A surface that mixes helices with long loops, and hydrophobic side chains with charged ones, poses a chemical problem: a binder must cover the greasy groups while repaying the polar ones for the water they lose. Here that surface belongs to a bacterial addiction module antidote protein of the HigA family, and the binder is an 84-residue minibinder.

Target sequence: MTIQRQHLDQIDFSDVAEGADLMPPVTPGEILRTDFMEPLGLSANALAKALHVPPNRITAILNGTRSITADTALRLARYFKTTPQSWLNLQKNYELEVAKRTVGRAIETEVEPYAA

Starting binder: SNYISREQALRLLRELVSRGLVAPHPSYLGYLRQAYGPEGVRNFFAFLIDVAEETGRELTEERLERIKAVMKKMLPEFRKEEEQ

Here is the predicted structure of the unmutated complex.
């Protein structure tokens, strides 16, 4: 039976991910550096030139101080032969995890679910 | 938090490929490195569904359970390695 995307919320993954809070969240920049650039021997300057963006955009992403935007995601996807959605999802996954760790409990306390 | 390194995520990915549970895809490694708790694991499976047409691999209940079994076996081993 094929699993649909909306049905994933009904599946419990806590048995797989037990003990996951020991390390800081991995930025999309770290993934770009270690999983794409380093294996190919690409410097930040070489990548910036290939993407036609200022070098400081690339270095800020690699250092975790700048997010991957839609424009950057489109350029990365074309260059590395991935999809823009993959880069945007990595960014959103990171942002959500950081928010959960910093403000998640406060939000759960302050915001009540909509009552129909 | 992401509790596995790039090298550990690559070992997991290679195991999944060797068992025929996933086809290689350039983005799987990043998703596996972001597998923080249950939500991160869910995001990896959601991505498998999103690329099913591209890879020719639909996510069935059987394949999901087999991938979970591999993760359940390997992820605790990775945590022990990080504590050393």
């Amino acid at each position: 039976m094929t699993i649909q995307r909306q049905h994933l919320d009904q599946i419990d993954f806590s048995d797989v991910a037990e003990g996951a809070d020991l390390m800081p969240p991995v930025t999309p920049g770290e993934i770009l550096r270690t999983d794409f650039m380093e294996p190919l021997g690409l410097s930040a300057n070489a990548l910036a030139k290939a993407l036609h963006v200022p070098p400081n955009r690339i270095t800020a992403i690699l250092n975790g101080t700048r997010s991957i935007t839609a424009d950057t995601a489109l350029r990365l996807a074309r260059y590395f032969k991935t999809t823009p959605q993959s880069w945007l999802n990595l960014q959103k996954n990171y942002e959500l995890e950081v928010a959960k760790r910093t403000v998640g409990r406060a939000i759960e306390t302050e915001v009540e679910p909509y009552a129909a | 938090s992401n509790y596995i390194s790039r090298e550990q995520a690559l070992r997991l990915l290679r195991e999944l490929v060797s068992r025929g549970l996933v086809a290689p895809h350039p983005s799987y490694l990043g998703y596996l490195r972001q597998a923080y708790g249950p939500e991160g694991v869910r995001n990896f499976f959601a991505f498998l569904i999103d690329v099913a047409e591209e890879t020719g691999r639909e996510l069935t209940e059987e394949r999901l359970e087999r991938i979970k079994a591999v993760m359940k076996k390997m992820l605790p081993e990775f945590r022990k390695e990080e504590e050393q």

All structures and outcomes here are computed, not measured, and real binding may differ. Each step edits the parent, meaning the best design so far, and is compared with it.

With R33Y+F45V, the binder is predicted to underperform the parent. In the parent, Arg33 forms salt bridges with the target's Glu30 and Asp35, and Phe45 rests against target Leu8 and Phe13. Tyrosine lacks the charge and valine has less reach, so either edit could hurt, but the variant cannot be placed reliably enough to tell.

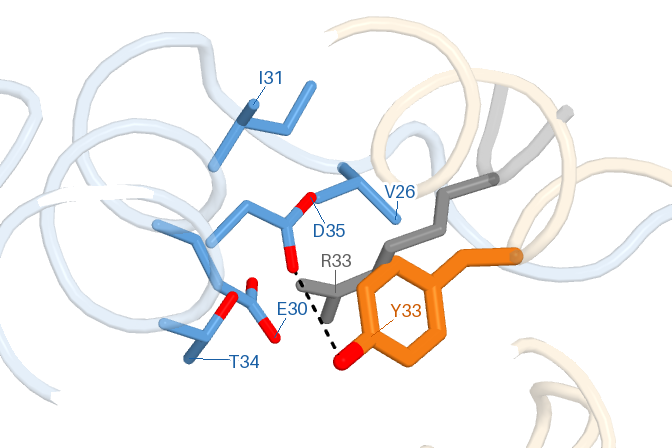
R33Y with the old side chain in gray, the new one in orange, and target Glu30, Thr34 and Asp35 in blue. Here and below, any dashes link polar atoms that lie close in one sampled model; the description keeps to bonds found in a majority of the models.

If L29A+V41W is introduced, binding is expected to improve greatly. On binder helix 3, Trp41 keeps valine's contacts with target Phe13 and Val16 and extends to Ala17, while Ala29 largely withdraws from target Asp35. The broad indole plausibly covers this hydrophobic loop better, although its effect is not isolated. Both edits are carried forward.

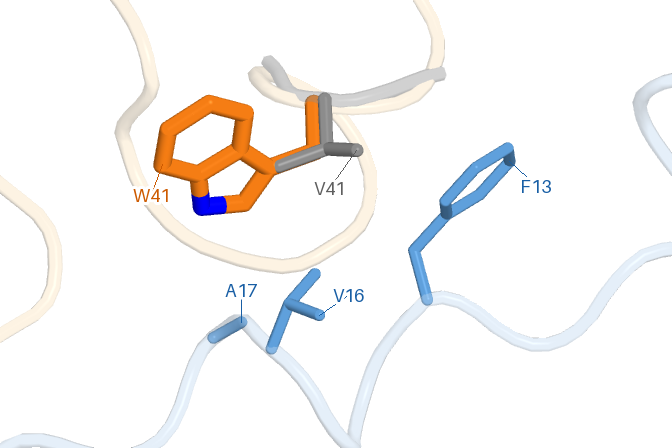
V41W beside target Phe13, Val16 and Ala17.

The G30S+E61I mutant should bind far less avidly than the parent. Binder Gly30 and Glu61 hydrogen-bond through their backbones to target Asp35 and Met1, respectively. The new residues could in principle keep such bonds, and the mutant has no dependable pose, so the contacts do not explain the loss.

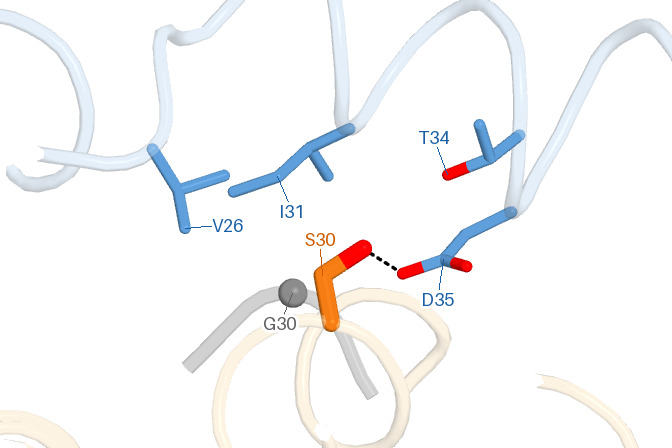
G30S near target Ile31, Thr34 and Asp35.

The L10R+E61I edits severely compromise predicted affinity. Binder Leu10 has no stable target partner, whereas Glu61 lies against the target's Met1 and Ile3. Placement is again uncertain, which casts suspicion on the shared E61I. A branched hydrophobic residue may be ill-suited to the start of binder helix 4.

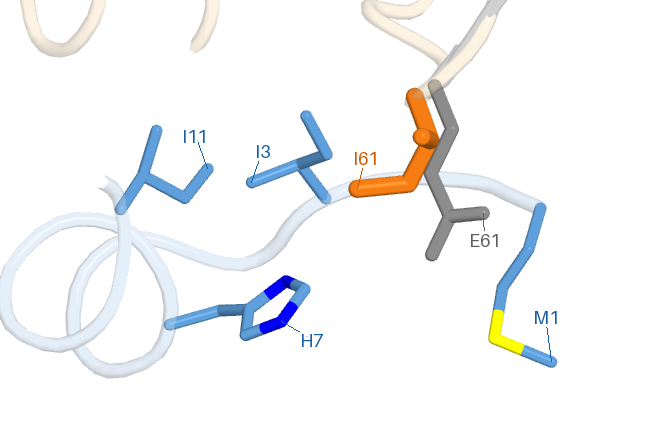
E61I beside target Met1 and Ile3.

With N43H+L59M, the modelled binder outperforms the parent. Binder position 43 trades a hydrogen bond to target Asn93 for packing against Asn89 and Asn93, perhaps because a ring offers this helix more surface. In the binder's loop, Met59 preserves the backbone bond to target Ile3. Both edits are kept.

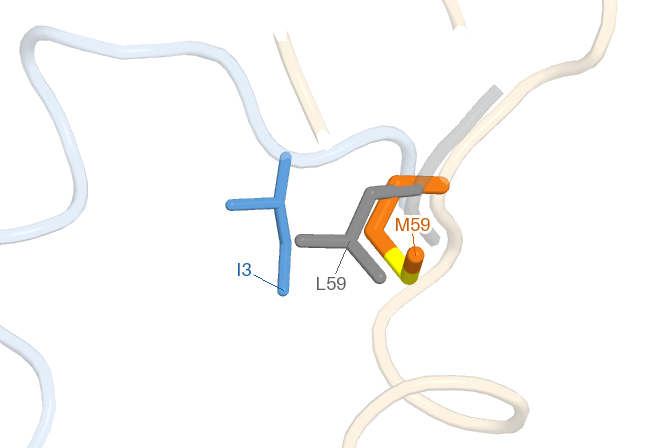
L59M next to target Ile3.

If Y3W+F47Y is introduced, binding is expected to weaken sharply. The parent's Tyr3 leans on target Met23, and its Phe47 on target Ser86. Both edits enlarge an aromatic side chain already in contact, so crowding is conceivable, but no trustworthy pose is available to locate the trouble.

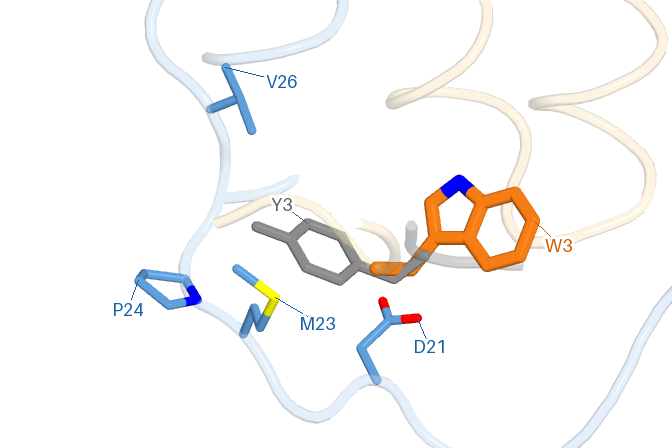
Y3W, with the variant laid onto the parent's pose, near target Asp21, Met23 and Pro24.

The S27A+G30S+F47Y+V51Q mutant should bind more avidly than the parent. The binder shifts, and its Ser30 hydrogen-bonds to target Thr34 and Asp35, while Ala27 makes only glancing contact. Binder Tyr47 bonds to the backbone of target Ser86 and lies along Asn89, Leu90 and Asn93. Gln51 reaches target Ser86 and Asn89, where valine had no steady partner.

The added hydroxyls and amide appear to suit these polar helical faces, and all four edits are kept. G30S and F47Y each belonged to a losing pair earlier, a reminder that a combination's result does not pass to each member.

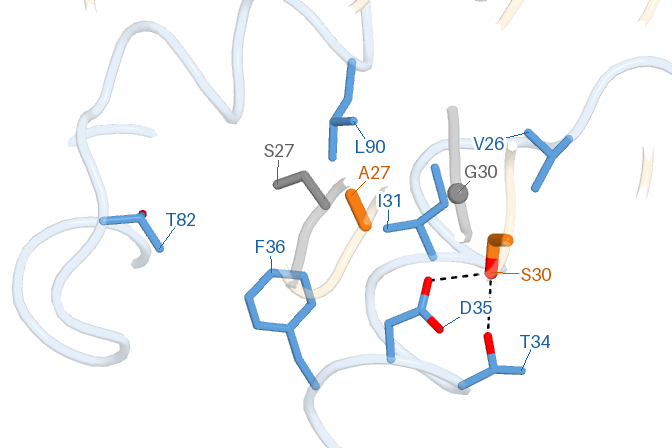
G30S+S27A among target Ile31, Thr34, Asp35, Phe36 and Leu90.

The P26K+S30A+Y47F+E54L edits cut predicted affinity steeply. They remove the hydrogen-bonding hydroxyls of binder Ser30 and Tyr47, put a charge where Pro26 meets target Asp35 and Phe36, and replace Glu54 beside target Gln85. Lost hydrogen bonds are a reasonable guess, though the mutant's position is unresolved.

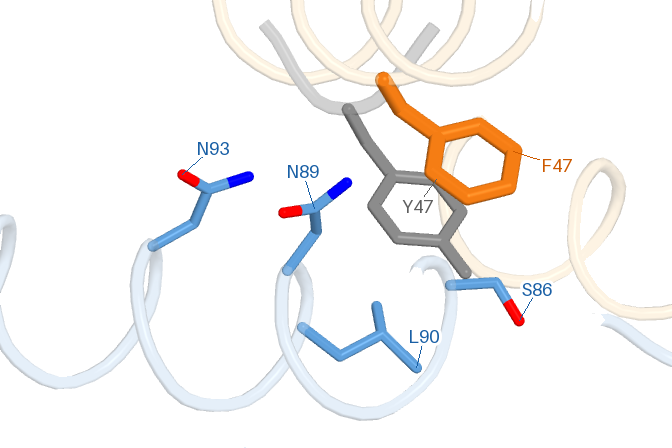
Y47F beside target Ser86, Asn89, Leu90 and Asn93.

With G37I+W41Y+Y47N+L75Y, the binder is predicted to fall far below the parent. Smaller residues replace Trp41, which covers target Phe13 and Val16, and Tyr47, which lies by target Leu90. Bulk is added at binder positions 37 and 75, which only graze the target. No reliable pose emerges, and either lost packing or crowding could be responsible.

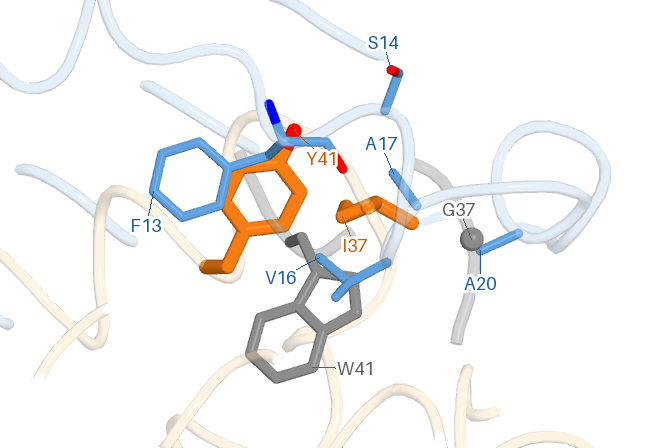
W41Y+G37I near target Phe13, Val16 and Ala17.

If A35L+Y36L is introduced, modelled binding weakens greatly. In the parent's loop, Ala35 brushes target Val16, while Tyr36 lies against target Glu18 and pairs with its backbone. The leucines may disturb this close fit between loops, though the resulting complex is too uncertain to show it.

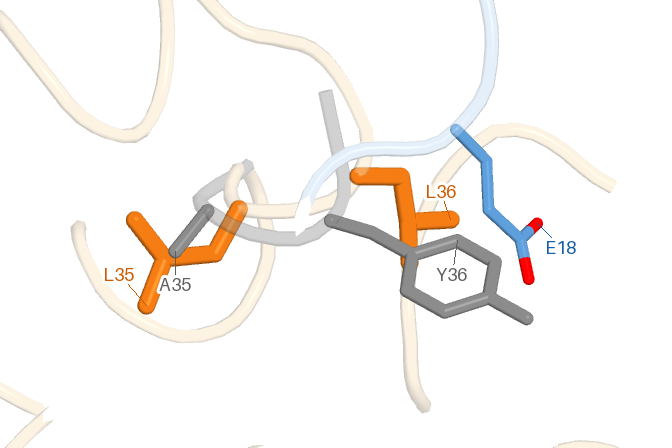
Y36L+A35L with target Glu18.

The Y3K+Y31H+E54K+L64A mutant should bind much less avidly than the parent. Binder Tyr31 nestles against target Val26, Ile31 and Leu90 and hydrogen-bonds to Asn93. Binder Tyr3 covers target Met23, and Leu64 meets target Ile3 and Ile11. Thinning these hydrophobic contacts while reversing a charge may be why the mutant finds no clear placement.

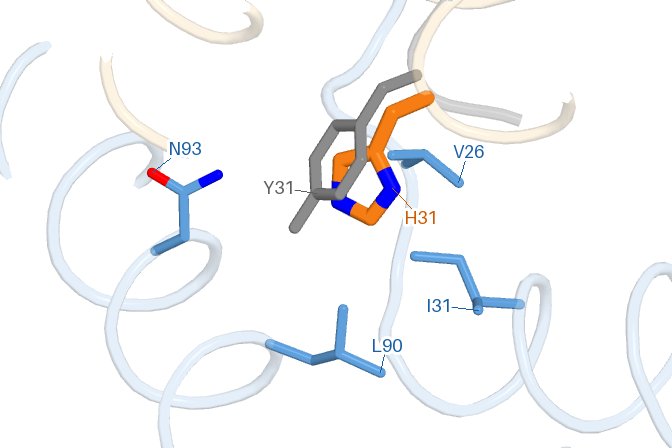
Y31H, with the variant laid onto the parent's pose, among target Val26, Ile31, Leu90 and Asn93.

The L10R+G37S edits leave predicted affinity about the same. Arg10 just reaches target Thr34, and Ser37 skims target Ala17 and Met23. Elsewhere, binder Arg42 gains bonds to the target backbone while binder Arg6 lets go of target Thr34 and Asp35, so gains and losses may cancel. The parent stays.

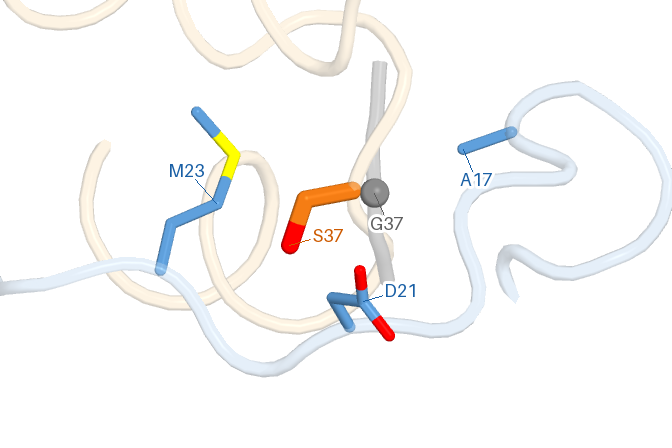
G37S near target Ala17, Asp21 and Met23.

With A27S+H43N, the modelled binder underperforms the parent by a wide margin. The parent's His43 touches target Pro25 and Glu97 and hydrogen-bonds to Asn93. In the variant's shifted pose, Asn43 scarcely reaches target Asn93 and Ser27 has no consistent partner. This supports a role for the histidine ring, without clearing the serine.

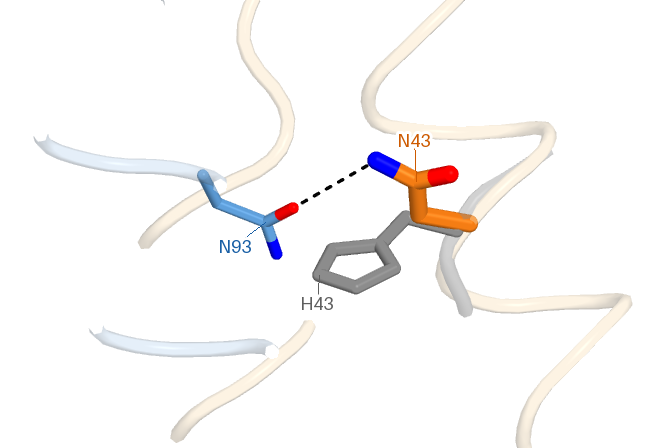
H43N beside target Asn93, with the parent laid onto the variant's pose.

If L10R+R57M is introduced, binding is expected to improve. Arg10 now hydrogen-bonds to the backbone of target Thr34, and binder Arg6 moves from target Thr34 and Asp35 to a salt bridge with Glu38. Binder Glu54 also gains a bond to target Ser86. Met57 makes no lasting contact, yet L10R brought no gain with its earlier partners, so an indirect contribution from R57M is possible. Both edits are carried forward.

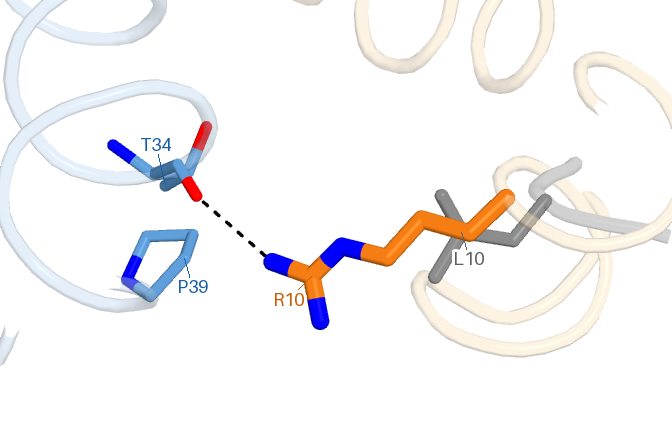
L10R near target Thr34 and Pro39.

The F45A+E54K mutant should bind far less avidly than the parent. Alanine removes the ring that covers target Leu8 and Phe13, and lysine cannot accept hydrogen bonds from target Thr83 and Ser86 as glutamate can. Either loss could explain why no convincing pose is found.

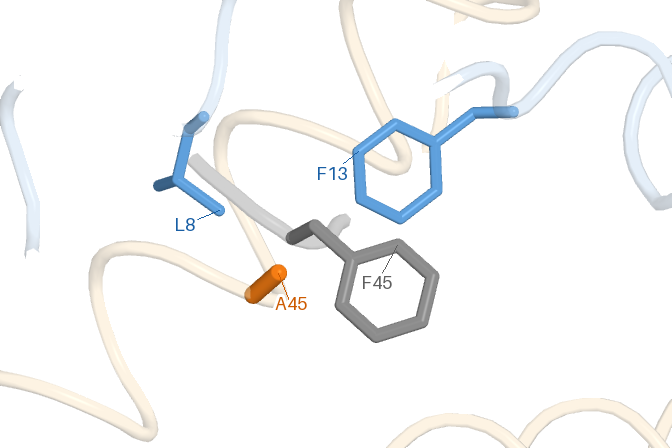
F45A beside target Leu8 and Phe13.

The I49F+D50K edits heavily compromise predicted affinity. The pose shifts, although Phe49 keeps isoleucine's target partners, Ile3, Gln4, Arg5 and Leu8. The parent's Asp50 forms salt bridges with target Arg5 and Lys92, whereas Lys50 only grazes that arginine. Charge repulsion is the likelier cause, but the larger ring may contribute.

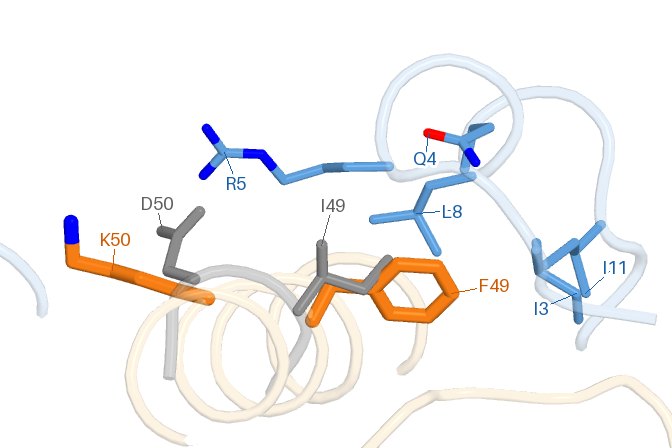
I49F+D50K near target Ile3, Gln4, Arg5 and Leu8, with the parent laid onto the variant's pose.

With Q34Y+E61G, the binder is predicted to underperform the parent. Binder Gln34 hydrogen-bonds to the backbone of target Pro24 and Val26, and tyrosine exchanges those bonds for packing against target Met23 and Pro24. Gly61 keeps the backbone bond to target Met1 but loses the packing against Met1 and Ile3. The new ring apparently does not repay these losses.

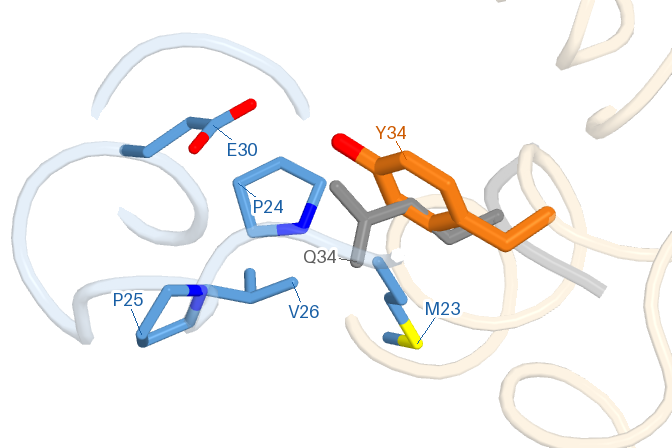
Q34Y beside target Met23, Pro24 and Val26.

The best design overall is therefore the parent formed at the L10R+R57M step. It carries L10R+S27A+L29A+G30S+V41W+N43H+F47Y+V51Q+R57M+L59M and is predicted to bind far better than the starting binder.

Final binder: SNYISREQARRLLRELVSRGLVAPHPAYASYLRQAYGPEGWRHFFAYLIDQAEETGMEMTEERLERIKAVMKKMLPEFRKEEEQ

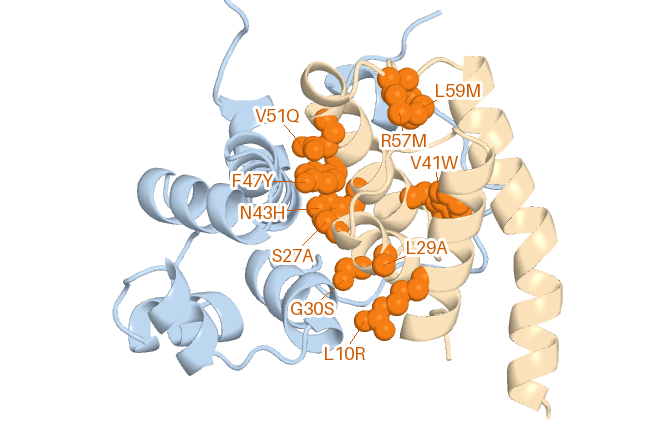
The whole final complex, with the target in pale blue, the binder in pale orange, and side chains that differ from the start as orange spheres.

The predictions favor a binder that gives each part of this target its own chemistry, although every preference is inferred from edits made in combination. The target's N-terminal stretch, from Ile3 to Val16, calls for hydrophobic cover, supplied by the binder's large aromatics Trp41 and Phe45 and its aliphatic Ile49 and Leu64. The target helix around Leu90 and Asn93 suits rings that both pack and hydrogen-bond, namely binder Tyr31, His43 and Tyr47.

Around these rings, the favored binder offers well-placed polar groups: a small hydroxyl at position 30 for target Thr34 and Asp35, an amide at 34 for the target's loop backbone, and Gln51 and Glu54 for target Ser86. It keeps an acid at 50, facing target Arg5 and Lys92, and has arginines at 6 and 10 near target Glu38 and Thr34.

The predictions disfavor combinations that shrink the binder's interface rings, reverse the charge at 50 or 54, put tyrosine at 33 or 34, place leucines at 35 and 36, or replace Glu61. Added size accompanies predicted gains where the new side chain extends hydrophobic cover or finds a polar partner.